A tryptophan on the last strand of the target, Anaphase-promoting complex subunit 4 WD40 domain-containing protein, marks the site for a 94-residue minibinder.

Target: MSNQIFHERYTCPSLALHPQQDSFVAQTNGNYIALFSAQRPYKMNKRRRYEGHKVEGFAVGCEFSPDGTVLASGSSTGSVHFYEHHSSRALRTLSAHQEACVGVSLHPVLPAVAATCDWSGEVILWQ

Starting binder: GAALFGGGDPVTLEFEADDDVDLDAILRAARALLRANPDRPVKITLTNAGVGPERFAAIVERVLEVFDEAKEKNPNRPTILSLRADKEFAARNQ

Here is the predicted structure of the unmutated complex.
Amino acid sequence: MSNQIFHERYTCPSLALHPQQDSFVAQTNGNYIALFSAQRPYKMNKRRRYEGHKVEGFAVGCEFSPDGTVLASGSSTGSVHFYEHHSSRALRTLSAHQEACVGVSLHPVLPAVAATCDWSGEVILWQ
Amino acid sequence: GAALFGGGDPVTLEFEADDDVDLDAILRAARALLRANPDRPVKITLTNAGVGPERFAAIVERVLEVFDEAKEKNPNRPTILSLRADKEFAARNQ
């Protein structure tokens, strides 16, 4: 039992808490991000799917903007995707990386500042 | 915010940093590119080709200062910095 934990590489499921609402999102292997209530019974909001990006088995990260209005996601194809949280509408796709974009981080204060990284170790700073 | 990166396709320059890197030449080229392209995003790619992490970070900081200079008159112009490691030098050192 304990040796298996040491030998397995766990990628945390790509989860992101909403900064104000009692909700969270989870990256799915169905090429969409799903929205859930963070209060019991943790129901999925079936009217909100954030889609347009591919996951393809990668642990693709996602994150909310500090004001909670935008959800950013990487993709298996290397692009970075931005969605309007309220409507799930796709806002923007950036052609960022040649490899799978697995990490996205939005600056906690500056609204147009972000960092992304890909499977090869490339880091891009967007200002 | 939802303020996404603006402009069309970026204008790009790529540099490699090794022990012999001419940083002043890199910074001059970066400034010239920024001046020549005031209405487009500017992307600079820095590949670490064998300098230590502290020296590479110092080079990154100097390039970010050039971006800051360019933003004094236009704070909203998009700038993009890509950081890579050169995989080829590892293969050549076998």

That tryptophan, Trp126, meets binder Ile80. The binder's third strand pairs with the backbone of target Val123, Leu125 and Gln127, while Phe5, in its N-terminal loop, rests against target Leu94 and Ala112. All structures and binding effects here are computed, not measured, and may be mistaken. Each variant edits the best design so far, and only improvements carry forward.

## Variant 1

Does Ala2Tyr compromise binding relative to the start?

Result: No, predicted binding is about the same. Alanine has no lasting contact, whereas tyrosine reaches target Ser65, Pro66, Pro111 and Ala112. Extra contact alone brings no clear gain.

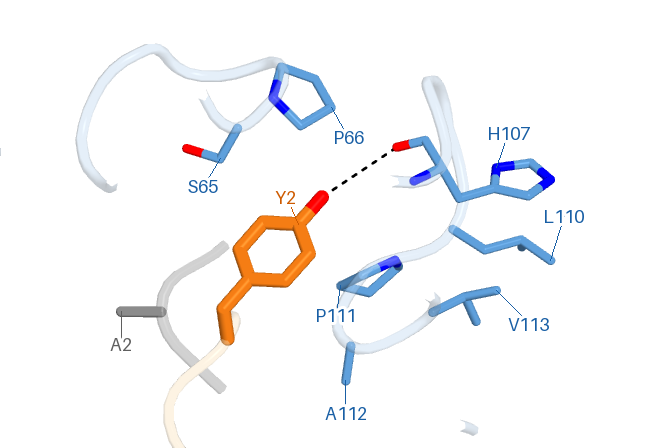
Ala2Tyr, with the old side chain gray, the new orange, and target residues including Pro66 and Pro111 blue. Only one of the repeated predictions is pictured each time, with dashes for its possible hydrogen bonds; some don't hold up in repeat predictions, and the text doesn't count them.

## Variant 2

How would binding shift with Phe5Ala, Leu64Tyr, Pro78Val and Leu81Glu?

Result: It would likely weaken greatly, with no reliable placement. Losing the ring against target Leu94 and putting charge beside target Leu125 are plausible causes, though neither is isolated.

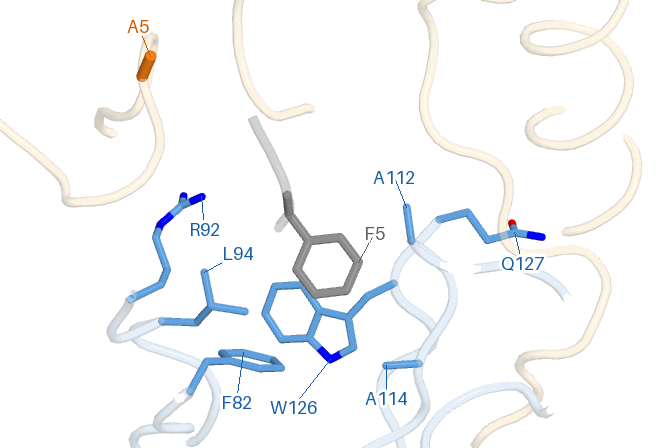
Phe5Ala, overlaid on the earlier pose, near target Leu94 and Ala112.

## Variant 3

Does Lys43Glu lose or gain affinity?

Result: It loses heavily in predicted affinity, and its pose is uncertain. The second-strand lysine only grazes target Ala96, so contacts do not explain the cost of this charge reversal.

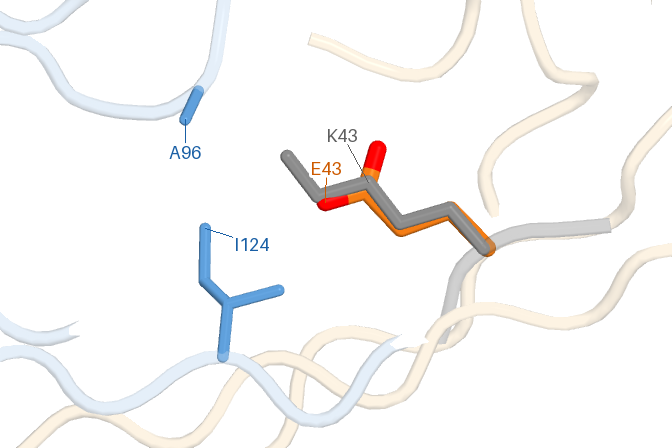
Lys43Glu, overlaid on the earlier pose, near target Ala96 and Ile124.

## Variant 4

Does Ala3Phe compromise binding?

Result: No, it roughly matches the start in the prediction. This loop position, previously without a steady partner, now meets target Phe82, to no evident benefit.

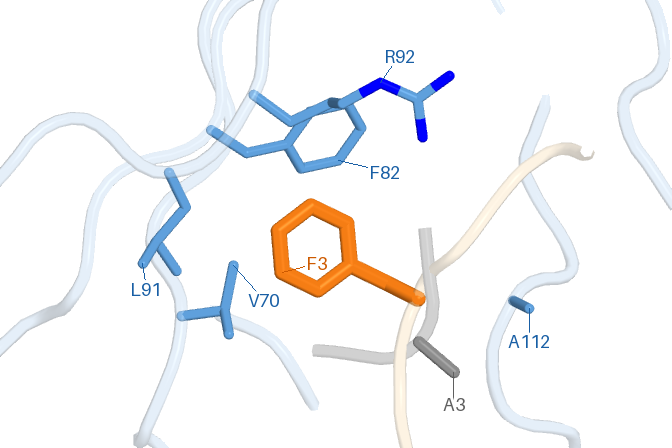
Ala3Phe near target Val70, Phe82 and Leu91.

## Variant 5

How would binding shift if the binder took on Leu81Tyr?

Result: It would likely weaken sharply. Leucine lies against target Leu125 and pairs with its backbone; tyrosine yields no dependable pose. The larger ring may obstruct strand pairing.

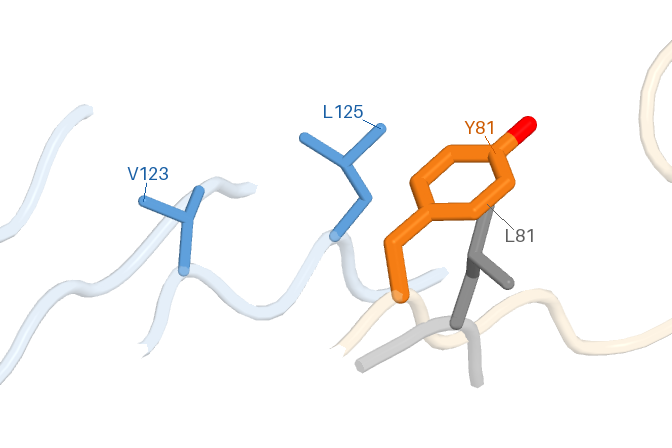
Leu81Tyr beside target Val123 and Leu125.

## Variant 6

Is affinity lost or gained with Gly1Ser, Ala2Tyr, Ala3Pro and Lys71Arg?

Result: Predicted affinity rises, making this the best design so far. Where the alanines had no stable contacts, Pro3 meets target Pro111 and Ala112, and Tyr2 nestles among target Ser65, Pro66, Val70 and Pro111. Tyr2's backbone hydrogen-bonds to target Asp67 and Thr69, and its hydroxyl to the backbone of target Ala112.

Ser1 only skims the surface, and Arg71, in the second helix, trades lysine's hydrogen bond to target Gln127 for packing. Since Ala2Tyr alone is neutral, proline may help position the ring, but no single edit can be credited.

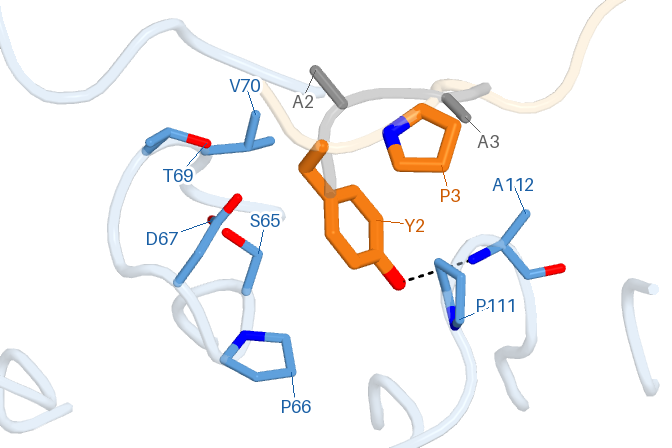
Ala2Tyr and Ala3Pro near target Asp67, Thr69, Pro111 and Ala112.

## Variant 7

Do Tyr2Ala, Pro3Ala, Arg71Lys and Pro78Glu compromise binding?

Result: Yes, modelled binding weakens. The alanines give up the contacts around target Pro111, and binder Leu4 leaves target Leu91. These losses probably outweigh Lys71's restored hydrogen bond to target Gln127, which Glu78 only brushes.

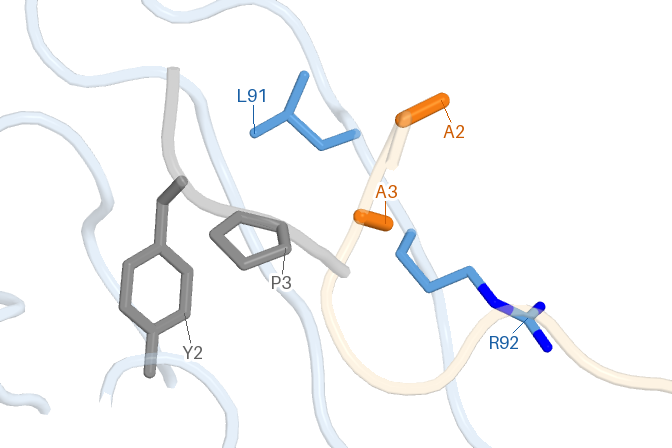
Tyr2Ala and Pro3Ala near target Leu91 and Arg92, with the old binder overlaid on the new pose.

## Variant 8

How would binding shift with Tyr2Val, Pro3Ala, Val60Ile and Arg77Gln?

Result: It would likely weaken. Val2 meets target Phe82 but lacks tyrosine's hydrogen bonds, and Ala3 scarcely reaches target Pro111. Binder positions 60 and 77 make little or no contact, so the N-terminal edits are likelier causes.

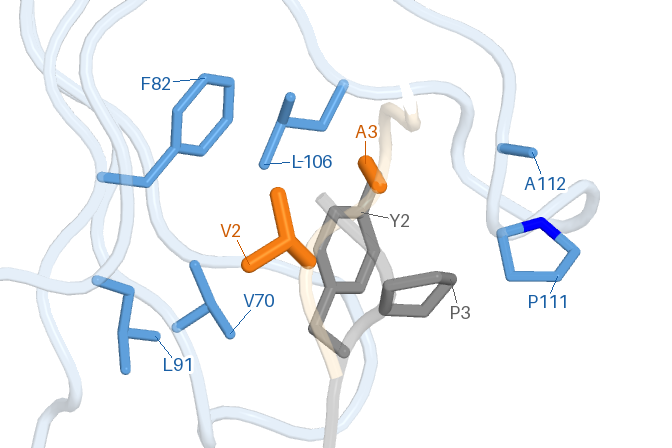
Tyr2Val and Pro3Ala near target Phe82 and Pro111, with the old binder overlaid.

## Variant 9

Does Gly7Pro lose or gain affinity?

Result: It loses predicted affinity. Either loop residue only grazes target Arg92, but binder Tyr2 loses its backbone hydrogen bonds and Arg71 leaves target Gln127. Proline may forbid a loop shape that glycine allows.

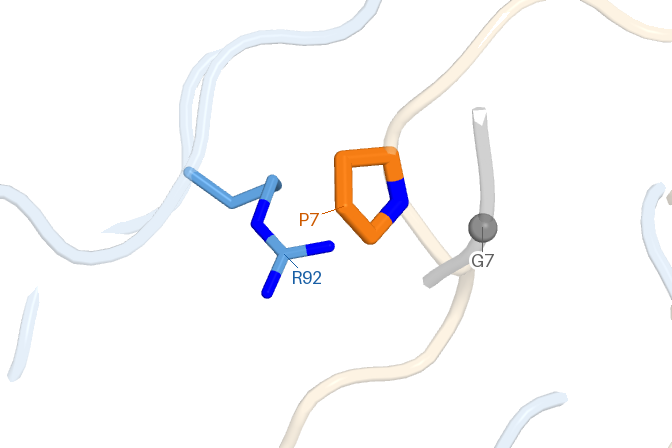
Gly7Pro near target Arg92, with the old binder overlaid.

## Variant 10

Does Pro3Leu compromise binding?

Result: No, computed binding stays about level. Leucine exchanges proline's contacts for packing against target Leu91 and a backbone hydrogen bond to target Arg92. Binder Tyr2 loses its backbone hydrogen bonds but gains target Phe82 and Ala112, so the changes may cancel.

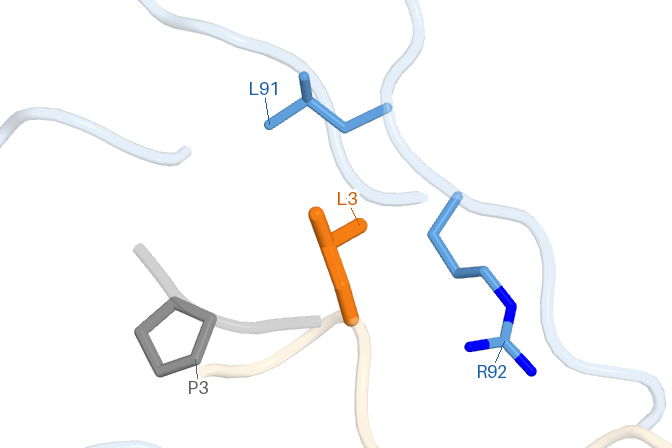
Pro3Leu near target Leu91 and Arg92, with the old binder overlaid.

## Variant 11

How would binding shift if the binder took on Pro78Glu?

Result: It would probably strengthen, and this becomes the best design so far. Either third-strand residue only brushes target Gln127, so local contacts do not explain the gain. Elsewhere, binder Leu4 gains target Arg92, and Phe5 swaps target Val113 for Leu106. In variant 7, the accompanying edits presumably mask this benefit.

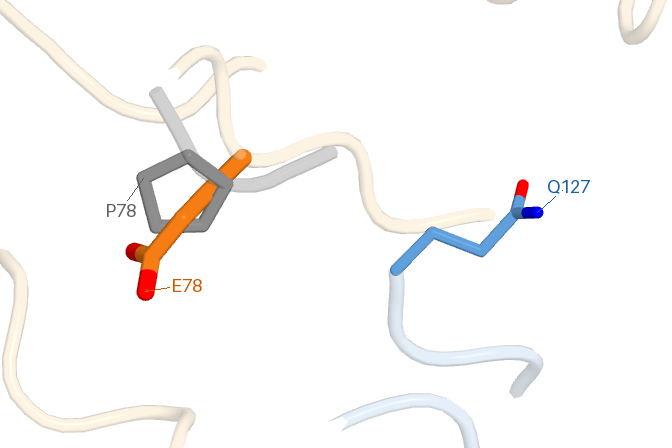
Pro78Glu near target Gln127.

## Variant 12

With Glu78 now in the binder, does Gly7Pro lose or gain affinity?

Result: It loses a great deal of predicted affinity. Contact with target Arg92 stays marginal and offers no explanation, though the repeated loss suggests a need for glycine's flexibility.

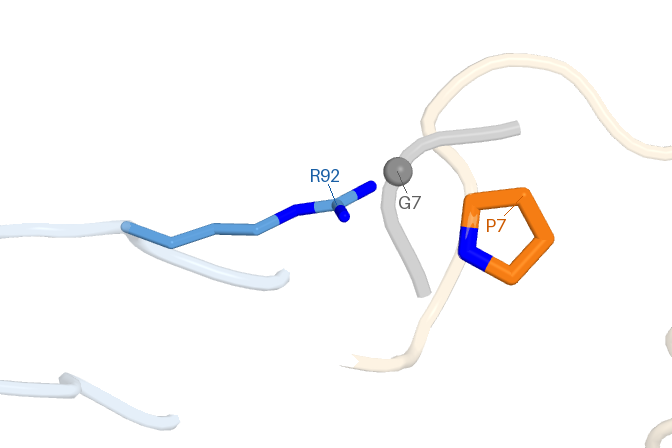
Gly7Pro beside target Arg92.

## Variant 13

Do Pro3Glu, Phe5Met, Arg71Lys and Glu78Asn compromise binding?

Result: Yes, severely in the prediction. Met5 keeps much of phenylalanine's packing but misses target Leu106 and Ala112, while Glu3 gives up target Pro111. Lys71 regains its hydrogen bond, but the helpful Glu78 is gone. Several edits may share the cost.

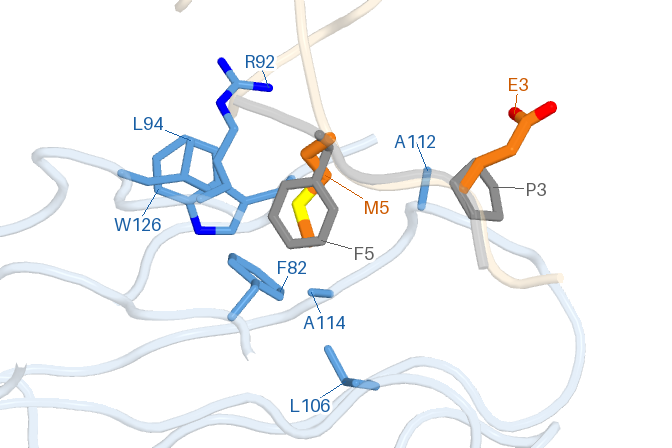
Phe5Met and Pro3Glu near target Phe82, Leu106, Ala112 and Trp126.

## Variant 14

How would binding shift with Gly6Ile, Leu64Ala, Glu78Gln and Leu81Gly?

Result: It would likely weaken greatly, leaving no trustworthy pose. Of the replaced residues, only Leu81 has firm contact, with target Leu125. Glycine removes that side chain and may loosen the strand, though the other edits could contribute.

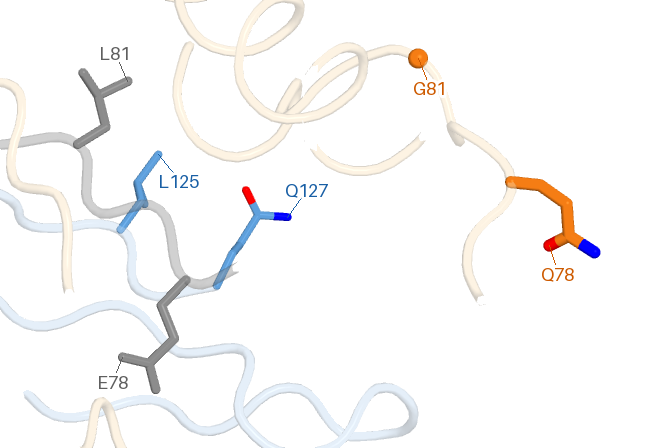
Leu81Gly and Glu78Gln, overlaid on the earlier pose, near target Leu125 and Gln127.

## Variant 15

Does Ala58Glu lose or gain affinity?

Result: Neither gain nor loss is predicted. This second-helix position has no lasting target contact with either side chain, which probably explains its tolerance.

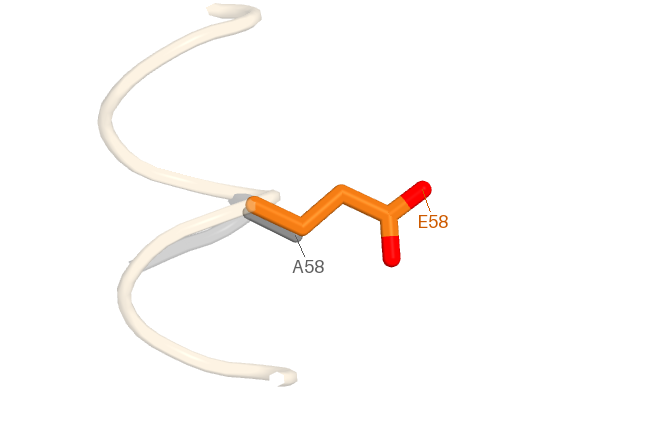
Ala58Glu, with no target residue close enough to draw.

## Variant 16

Does Thr79Phe compromise binding?

Result: No, modelled binding is similar, although binder Arg71 loses its packing. Both threonine and phenylalanine pair with target Gln127 through the backbone, so the side chain may matter little.

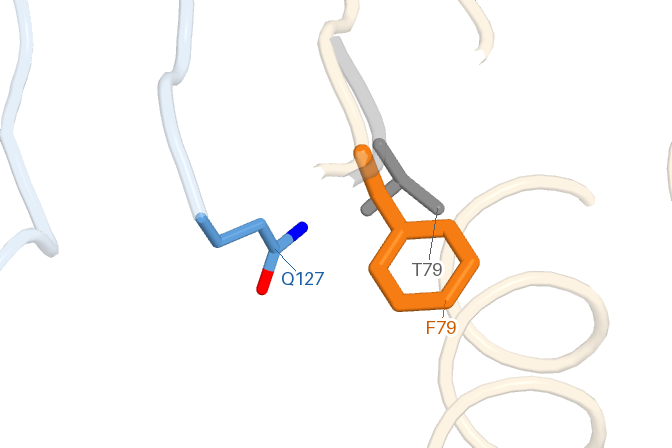
Thr79Phe beside target Gln127.

## Variant 17

How would binding shift with Tyr2Glu, Gly6Asp, Arg84His and Ala90Met?

Result: It would likely weaken sharply, and the binder cannot be placed reliably. The edits remove Tyr2's ring and Arg84's salt bridge to target Glu122, and add charge near a hydrophobic patch. Any of these could hurt; binder Ala90 has no steady contact to lose.

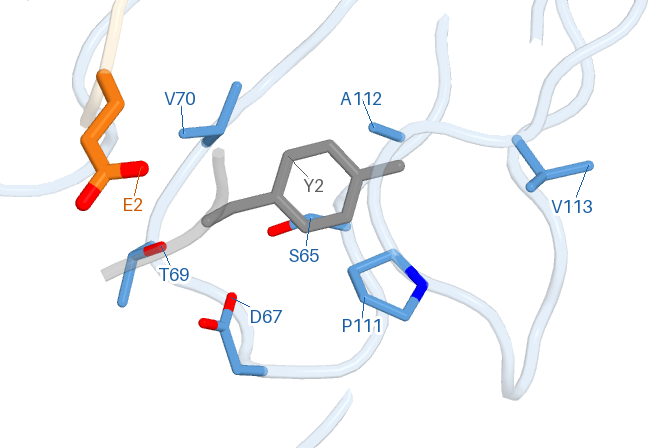
Tyr2Glu, overlaid on the earlier pose, near target Asp67, Val70 and Pro111.

## Variant 18

Does Tyr2Gln lose or gain affinity?

Result: It suffers a large predicted loss. Glutamine holds none of tyrosine's contacts, binder Pro3 leaves target Pro111, and Phe5 leaves target Leu106. Tyrosine appears to anchor its neighbours too.

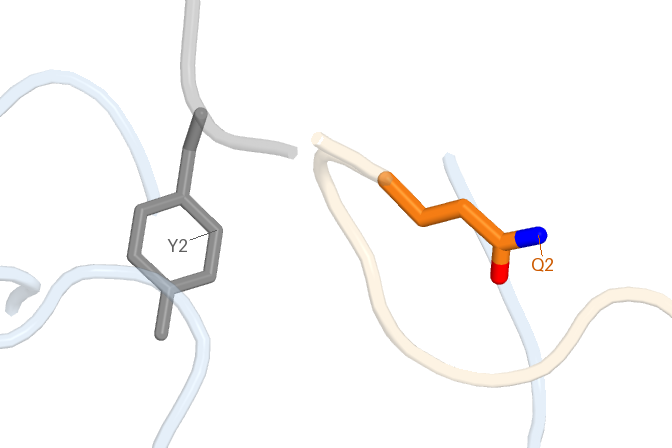
Tyr2Gln, with the old binder overlaid and no target residue close enough to draw.

## Variant 19

Does Tyr2Phe compromise binding?

Result: Yes, predicted binding falls steeply. The ring still meets target Val70 and Leu106, but tyrosine's hydrogen bonds vanish, and binder Pro3 and Leu4 lose packing. Only the hydroxyl is removed, so its bond to target Ala112 probably helps seat the loop.

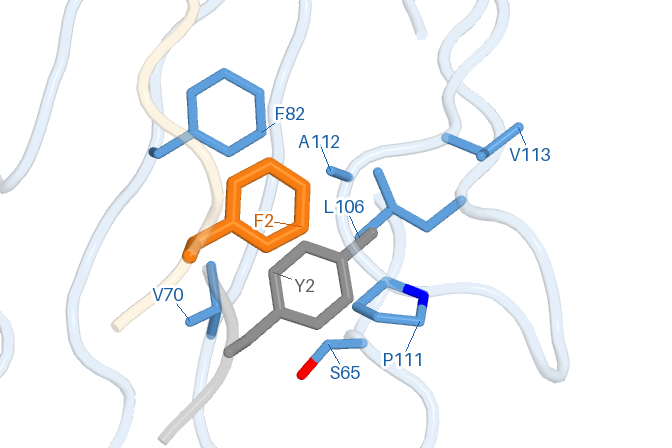
Tyr2Phe near target Val70, Phe82, Leu106 and Ala112.

## What this target wants

The best design overall is variant 11, carrying Gly1Ser, Ala2Tyr, Ala3Pro, Lys71Arg and Pro78Glu. It is predicted to bind far better than the start.

Final binder: SYPLFGGGDPVTLEFEADDDVDLDAILRAARALLRANPDRPVKITLTNAGVGPERFAAIVERVLEVFDEAREKNPNRETILSLRADKEFAARNQ

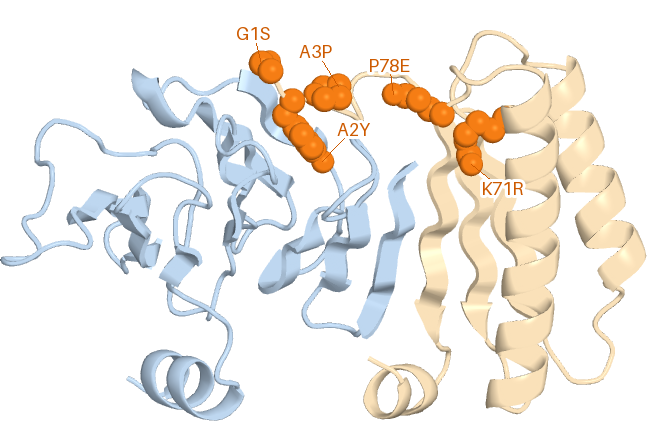
The final complex, with the target pale blue, the binder pale orange and side chains that differ from the start as orange spheres.

The predictions favor a binder that combines a hydrophobic loop with a paired strand. In the loop, Tyr2 needs its hydroxyl as well as its ring, and pays off only alongside other edits. Leu4 and Phe5 cover the nonpolar patch around target Phe82, with Phe5 reaching target Trp126. Position 3 accepts proline or leucine, while position 7 favors glycine over proline.

Along the strand, binder positions 79, 81 and 83 supply backbone hydrogen bonds, Ile80 meets target Trp126, and polar Ser82 and positive Arg84 engage target Glu122. The predictions favor leucine at 81 and glutamate at 78, and tolerate phenylalanine at 79. They argue against replacing Tyr2 or Leu81, reversing Lys43's charge and, on the weaker evidence of combined edits, removing Phe5's ring.